# Side-chain swaps in a nanobody designed against a HicA family toxin

The target was a type II toxin-antitoxin system HicA family toxin from a Chloroflexota bacterium.

Target sequence: MTLRSRYQRTLERIFARPTASDIRWAEVISLMRALDVEISEGSGSRVRFRRDTISAIVHRRHPRPVLSQPAVRTVANFFNDIGVSP

Starting nanobody, numbered sequentially along the chain: QVQLQESGGGLVQAGGSLRLSCAASGNILRFSAMGWYRQAPGKERELVAGIGPFGKTDYADSVKGRFTISRDNAKNTVYLQMNSLKPEDTAVYYCAVLRRKRGSGELEVDYWGQGTQVTVSS

The predicted pose of the binder on its target:
Amino acid sequence: MTLRSRYQRTLERIFARPTASDIRWAEVISLMRALDVEISEGSGSRVRFRRDTISAIVHRRHPRPVLSQPAVRTVANFFNDIGVSP
Amino acid sequence: QVQLQESGGGLVQAGGSLRLSCAASGNILRFSAMGWYRQAPGKERELVAGIGPFGKTDYADSVKGRFTISRDNAKNTVYLQMNSLKPEDTAVYYCAVLRRKRGSGELEVDYWGQGTQVTVSS
Repeated sequence: MTLRSRYQRTLERIFARPTASDIRWAEVISLMRALDVEISEGSGSRVRFRRDTISAIVHRRHPRPVLSQPAVRTVANFFNDIGVSP
Repeated sequence: QVQLQESGGGLVQAGGSLRLSCAASGNILRFSAMGWYRQAPGKERELVAGIGPFGKTDYADSVKGRFTISRDNAKNTVYLQMNSLKPEDTAVYYCAVLRRKRGSGELEVDYWGQGTQVTVSS
């Protein structure tokens, strides 16, 4: 599977219904970078995703490897707000 | 705000080929899913082909093997190569930016182009 095919699959999984529970943080971070999304980590467990004036904050609790379902929905909504869709 | 302009339509004989182009301008969403729709007289607008931000394609059964969607992110342009054209392909063709509806996740059109006429004579 090519790198671009992995990004496409991850993007599809983020928008999947019912909401996926097995999406790994590493997959989301890699996808965000491929989409030129700014990633910053704040105090505590906060991870901010940003493009232009649009941002979203999700909580990442180390060493948990996967996103919570609410976090997946937050990421999907962020993608919608910046015009990214699978 | 995104503006879409289609070109490349026209009159062509059955069995012929056309290549449609869709140039995007304004606040460009270079990682958007894109699609081509068509509307024949008296019919509803239908999705013909879609392309994801990473190049995954999907086609209506009626055009598989004859039409090819592609994108050139450097030129901010999406193309539809239409081969082996049939009179049934006669329609106004619309370029579209696609998004997922909040809540349901259904695919919907975010922005429409103005349309370009394709006429296939027998």

All structures and binding outcomes were computed, and none was tested by experiment.

## Round 1: Arg30Gly and Gly105Asp

Judged against the starting design, Arg30Gly (CDR1) with Gly105Asp (CDR3) conferred essentially no change in predicted binding. Arg30 lost its salt bridge to target Asp36, although binder Phe31 now packed against that residue. Asp105 made no stable contact. The bridge appeared dispensable in this setting, and neither swap was kept.

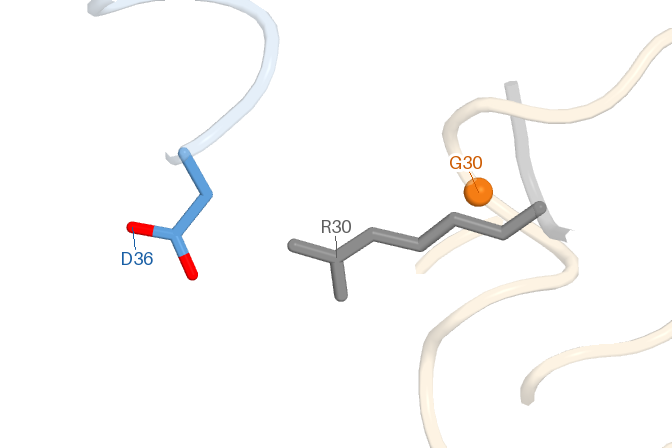
Arg30Gly near target Asp36, with the old side chain gray, the new one orange and target residues blue. These views use one predicted model apiece and draw its polar contacts as dashes; only those that persist from model to model count as bonds in the text.

## Round 2: Gly55Met and Leu98Val

Gly55Met (CDR2) with Leu98Val (CDR3) was likely an improvement. Methionine packed against target Arg4, which glycine had no side chain to reach, while position 98 still only grazed target Ser85. Among other shifts, binder Ser32 lost its hydrogen bond to target Gly83, and binder Arg100 gained one to target Ser85. The added packing was a plausible cause, though neither swap was tested alone. Both were carried forward.

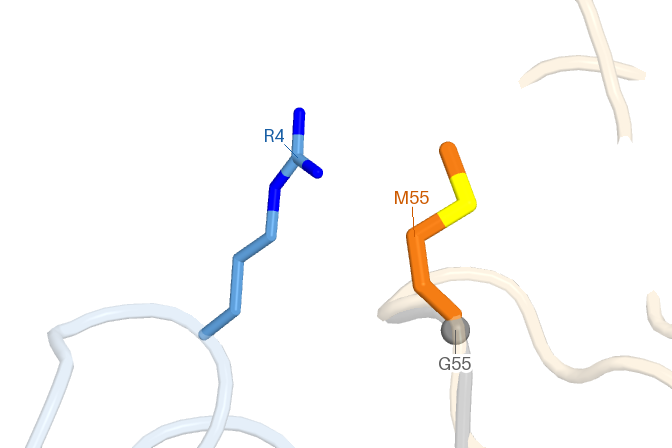
Gly55Met beside target Arg4.

## Round 3: Arg99Tyr

Following Arg99Tyr in CDR3, the nanobody was predicted to bind far more weakly than the best design so far. Arginine had donated a hydrogen bond to the backbone of target Asn80, and the variant could not be placed reliably. A rigid aromatic ring probably could not reproduce the reach and geometry of that donor, and Arg99 stayed.

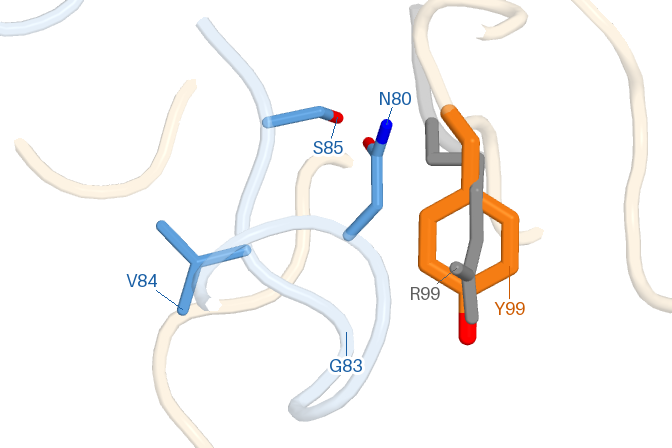
Arg99Tyr with target Asn80, Gly83, Val84 and Ser85.

## Round 4: Leu29Ile and Arg30Lys

The predicted affinity of the CDR1 variant carrying Leu29Ile and Arg30Lys was higher than that of the best design so far. Lysine preserved the positive charge and the salt bridge to target Asp36, and position 29 had no lasting contact before or after. The contacts did not explain the gain. Both swaps were kept.

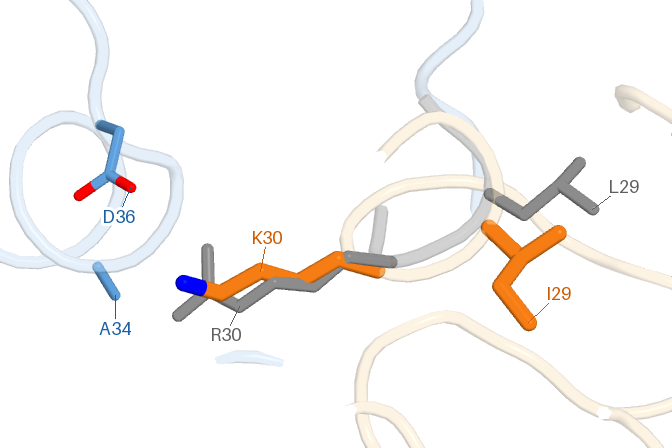
Arg30Lys and Leu29Ile near target Ala34 and Asp36.

## Round 5: Phe31Thr and Arg100Leu

Against the best design so far, Phe31Thr (CDR1) with Arg100Leu (CDR3) conferred greatly diminished binding in the prediction. Phe31 had lain against target Leu35, Asp36 and Arg51; threonine packed only on Leu35 and hydrogen-bonded to Arg51. Leu100 retained the backbone bond to target Ser85 and packed on Pro86. Losing the broad ring may have outweighed these new contacts, but either swap could have been responsible. Both were dropped.

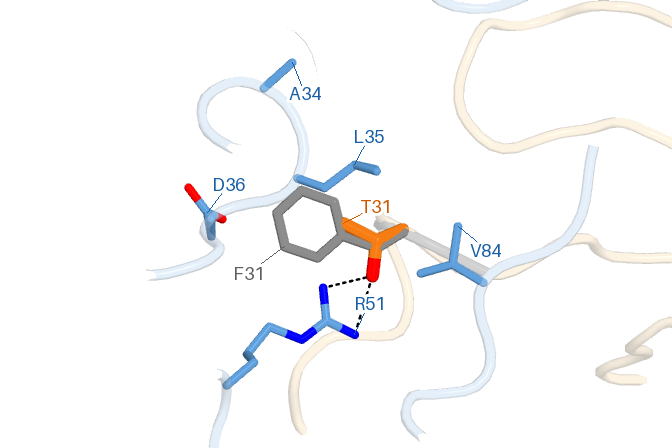
Phe31Thr with target Leu35, Asp36 and Arg51.

## Round 6: Phe31Glu and Arg99Ser

Phe31Glu with Arg99Ser was likely a major setback, and no dependable model of the complex emerged. Glutamate would put a negative charge beside hydrophobic target Leu35 and acidic Asp36, while serine was probably too short to reach the target Asn80 backbone. The effects could not be separated, and the pair was discarded.

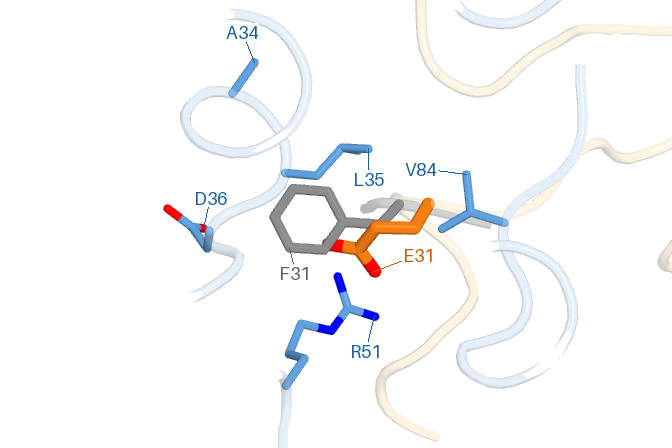
Phe31Glu among target Leu35, Asp36 and Arg51.

## Round 7: Phe31Met and Phe54Leu

After Phe31Met and Phe54Leu, the nanobody was expected to bind much more weakly, and its position on the target was uncertain. Phe54, in CDR2, had nestled among the target's helical residues Arg4, Tyr7, Gln8, Leu11, Leu31, Ala34 and Leu35. Both replacements were hydrophobic, which suggested that ring size or shape mattered at one or both sites. The phenylalanines were retained.

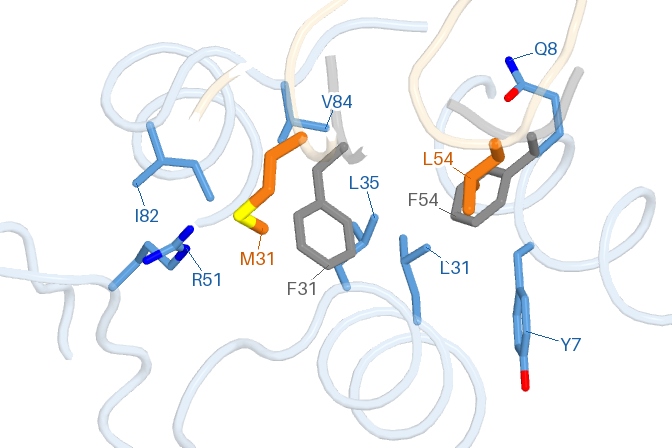
Phe54Leu and Phe31Met with target Tyr7, Gln8, Leu31, Leu35 and Arg51.

## Round 8: Lys56Gly and Leu107Tyr

With Lys56Gly (CDR2) and Leu107Tyr (CDR3), computed affinity was far lower than for the best design so far. Lys56 had packed along target Gln8 and formed a salt bridge with Glu12, whereas glycine only brushed Gln8. Tyr107 added just a marginal contact with target Pro86, and binder Phe54 lost its packing on target Arg4. The missing charge pair was a reasonable but unproven cause. Neither swap was kept.

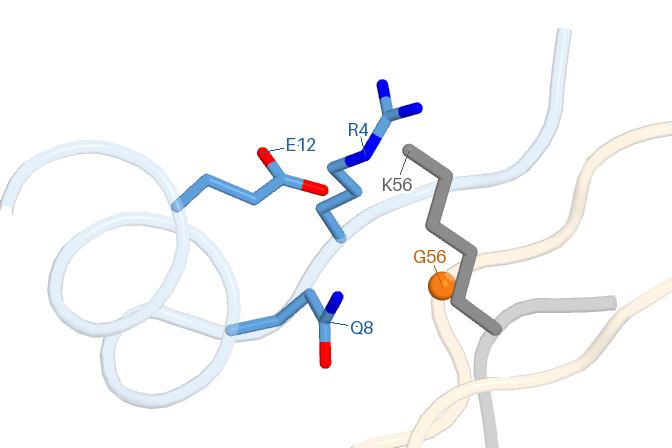
Lys56Gly with target Arg4, Gln8 and Glu12.

## Round 9: Lys56Ile and Arg99Lys

Relative to the best design so far, Lys56Ile with Arg99Lys conferred sharply reduced predicted binding and left no credible binding mode. Isoleucine could not pair with target Glu12. Lysine preserved the charge at position 99 but lacked the guanidinium group that had bonded to the target Asn80 backbone. Either change might have sufficed, and both were rejected.

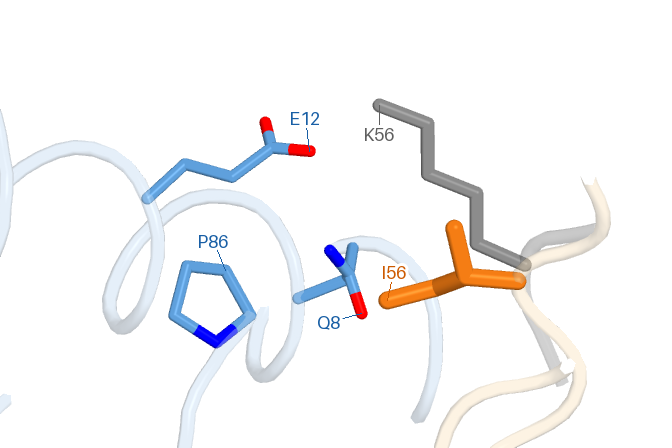
Lys56Ile near target Gln8 and Glu12, with the variant laid onto the earlier design's pose.

## Round 10: Phe31Leu

Phe31Leu was likely a large setback. Leucine still packed on target Leu35 and picked up Val84, but gave up Asp36 and Arg51. Binder Ser32 regained its bond to target Gly83, while binder Phe54 lost its packing on target Leu11. This single swap suggested that position 31 needed the broad, flat ring as well as hydrophobicity. Phe31 stayed.

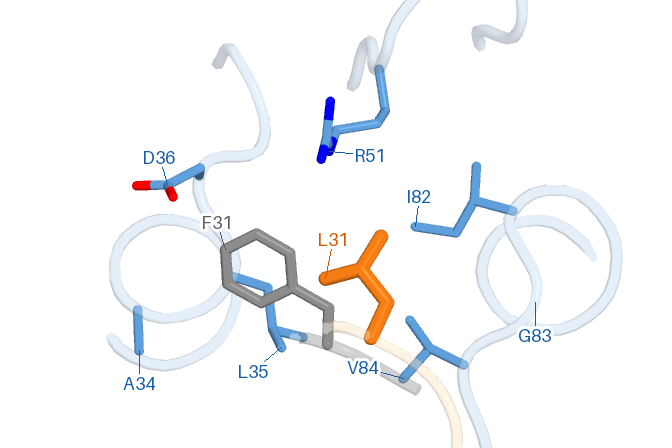
Phe31Leu with target Leu35, Asp36, Arg51 and Val84.

## Round 11: Ala33Leu

Following Ala33Leu in CDR1, the nanobody bound more strongly in the model. Alanine had made no stable contact, whereas leucine lightly touched Ser85 and Pro86 at the end of the target chain. Binder Arg100 gained a hydrogen bond to the Pro86 backbone, although binder Phe54 no longer packed on target Leu11. The larger side chain may have helped seat the target's tail against CDR3. The swap was carried forward.

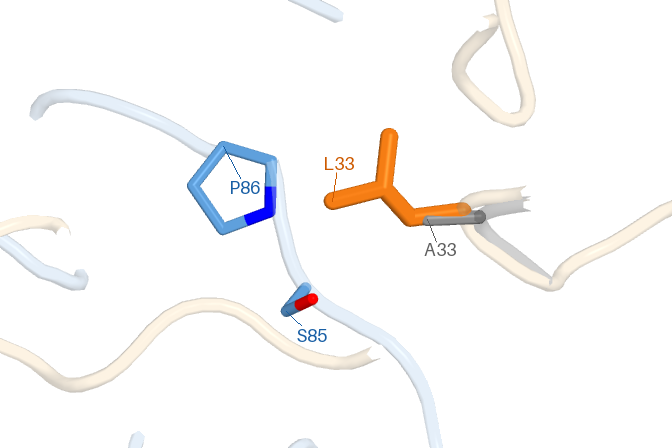
Ala33Leu beside target Ser85 and Pro86.

## Round 12: Arg99Thr

The Arg99Thr variant's predicted affinity was much lower than that of the best design so far. Threonine lost the hydrogen bond to the target Asn80 backbone and only skimmed Ser85. Closer packing of binder Leu33 on target Ser85 did not compensate. As with tyrosine, the result pointed to a need for arginine's long hydrogen-bonding side chain, which was retained.

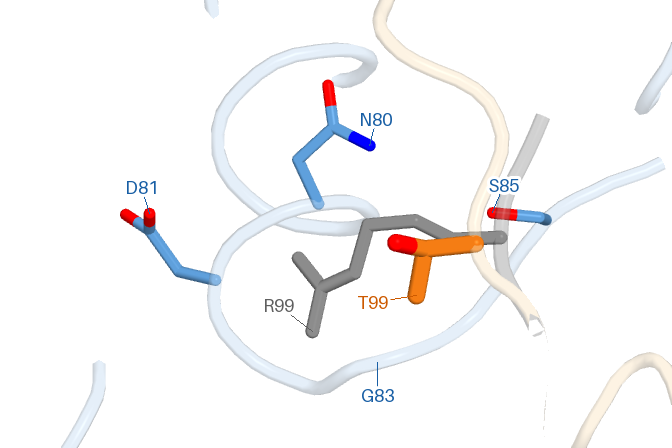
Arg99Thr with target Asn80, Asp81, Gly83 and Ser85.

## Round 13: Pro53Phe

Judged against the best design so far, Pro53Phe in CDR2 conferred diminished predicted binding. Proline had made only light contact with target Leu11 and Ser85. Phenylalanine packed on target Leu35, but the backbone hydrogen bond between binder Gly103 and target Phe15 disappeared. The added bulk, or the loss of proline's rigidity, may have shifted the nanobody. Pro53 stayed.

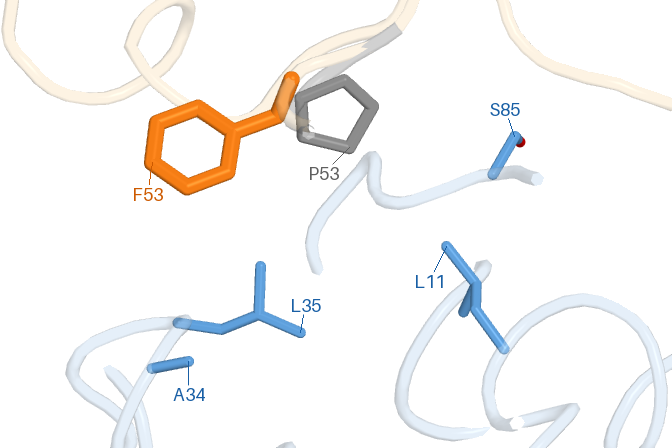
Pro53Phe with target Leu11, Ala34, Leu35 and Ser85.

## Round 14: Leu33Pro

Leu33Pro was likely a setback. Proline packed on target Ser85, which leucine had only grazed, and binder Ser32 bonded to the target Gly83 backbone. However, binder Phe31 lost its contact with target Arg51. Proline's constrained backbone may have reshaped CDR1 at the expense of that ring, and Leu33 was kept.

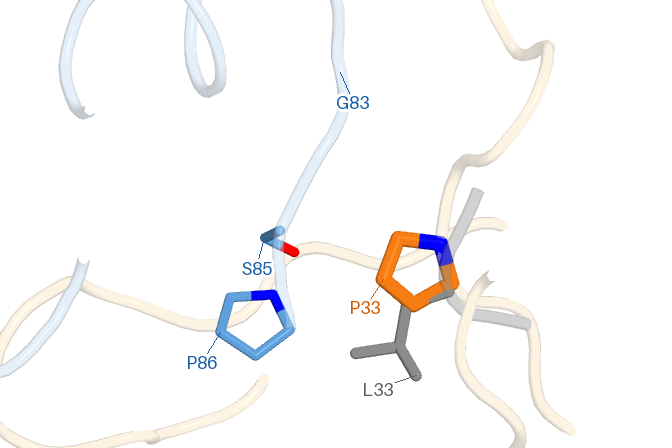
Leu33Pro with target Gly83, Ser85 and Pro86.

## Round 15: Phe31Leu and Ser32Asn

With Phe31Leu and Ser32Asn, the nanobody was predicted to bind far more weakly. Leu31 packed on target Leu35 and Arg51 but missed Asp36, and binder Met55 lost its packing on target Arg4. Asn32 hydrogen-bonded to the backbone of target Gly83, which serine had scarcely contacted. That bond evidently did not offset the loss of the ring, a penalty already seen in round 10. Both swaps were dropped.

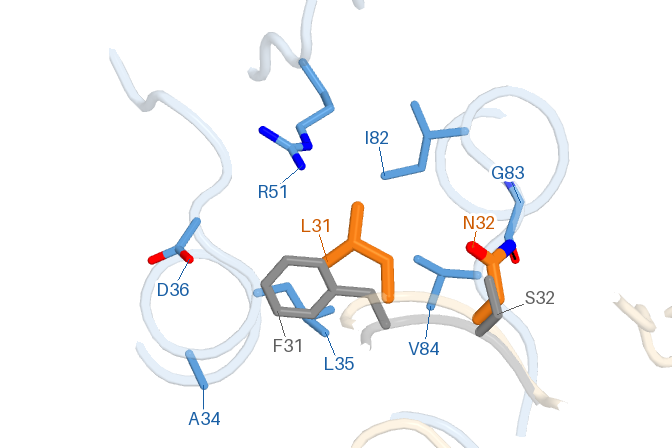
Phe31Leu and Ser32Asn with target Leu35, Asp36, Arg51 and Gly83.

## Round 16: Lys56Ala and Arg99Thr

For Lys56Ala with Arg99Thr, modelled affinity fell far below that of the best design so far, and the complex could not be predicted with confidence. The swaps removed the side chains that had bonded to target Glu12 and Asn80. Because Arg99Thr alone had already been costly, the contribution of Lys56Ala remained unclear. Neither was kept.

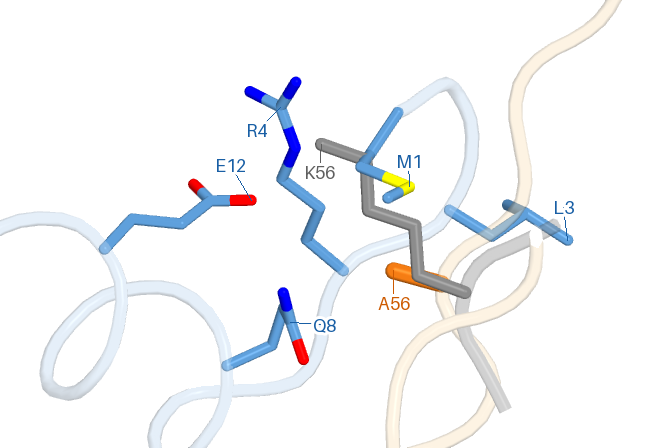
Lys56Ala with target Arg4, Gln8 and Glu12.

## Round 17: Phe54Gln and Arg100Gly

Compared with the best design so far, Phe54Gln with Arg100Gly conferred much poorer predicted binding, with no trustworthy placement on the target. Glutamine would bring a polar amide into the largely hydrophobic site around target Tyr7, Leu31 and Leu35. Glycine removed the side chain that had packed on target Pro86 and bonded to its backbone. Both losses were plausible causes, and the pair was discarded.

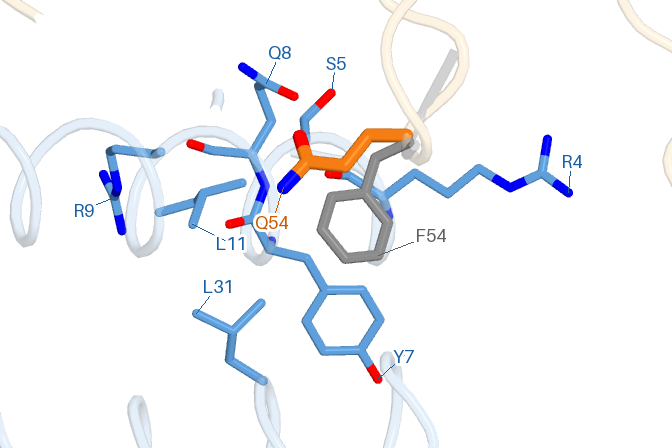
Phe54Gln near target Arg4, Tyr7, Gln8 and Leu31, with the variant laid onto the earlier design's pose.

## Round 18: Ser32Asn and Arg100Trp

Ser32Asn with Arg100Trp was likely a severe setback, yielding no reliable structure of the complex. Ser32 had offered only a glancing contact with target Gly83, whereas Arg100 had held target Ser85 and Pro86. Bulky tryptophan may have fitted poorly against this tail, although neither swap was tested alone. Both were rejected.

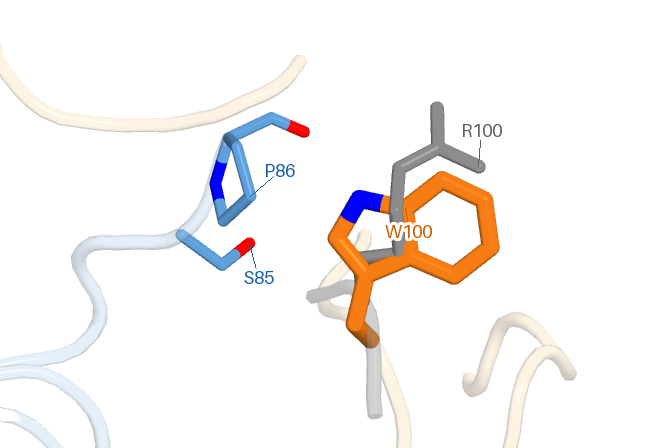
Arg100Trp near target Ser85 and Pro86, with the variant laid onto the earlier design's pose.

## The best design and what the target favored

The best design overall came from round 11 and carried Leu29Ile, Arg30Lys, Ala33Leu, Gly55Met and Leu98Val. Its predicted binding was far better than that of the starting design, and its interface was modelled with confidence.

Final sequence: QVQLQESGGGLVQAGGSLRLSCAASGNIIKFSLMGWYRQAPGKERELVAGIGPFMKTDYADSVKGRFTISRDNAKNTVYLQMNSLKPEDTAVYYCAVVRRKRGSGELEVDYWGQGTQVTVSS

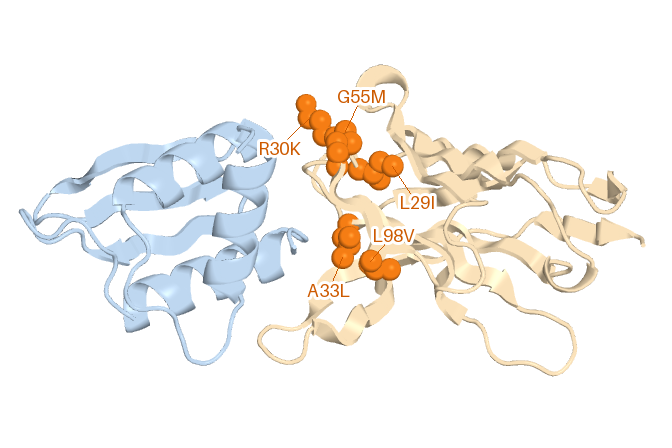
The final complex, with the target pale blue, the binder pale orange and side chains that differ from the start shown as orange spheres.

Single swaps showed most clearly that the predictions favored binder Phe31, spanning target Leu35, Asp36 and Arg51, and binder Arg99, bonding to the target Asn80 backbone. Paired swaps gave less direct support for a ring at position 54 among the target's helices, a positive side chain at 56 facing target Glu12, and arginine at 100 against target Ser85 and Pro86. Binder Arg102 and Gly103, never varied, extended the interface to target Phe15, with Arg102 also meeting Ala76 and Asn77 despite a nearby like charge on Arg17.

Around this core, the predictions favored leucine at binder position 33 and, as pairs, Met55 with Val98 and Ile29 with Lys30. They disfavored non-aromatic residues at 31, replacement of Arg99, phenylalanine at 53 and proline at 33. New hydrogen bonds or packing did not rescue variants that gave up the core side chains.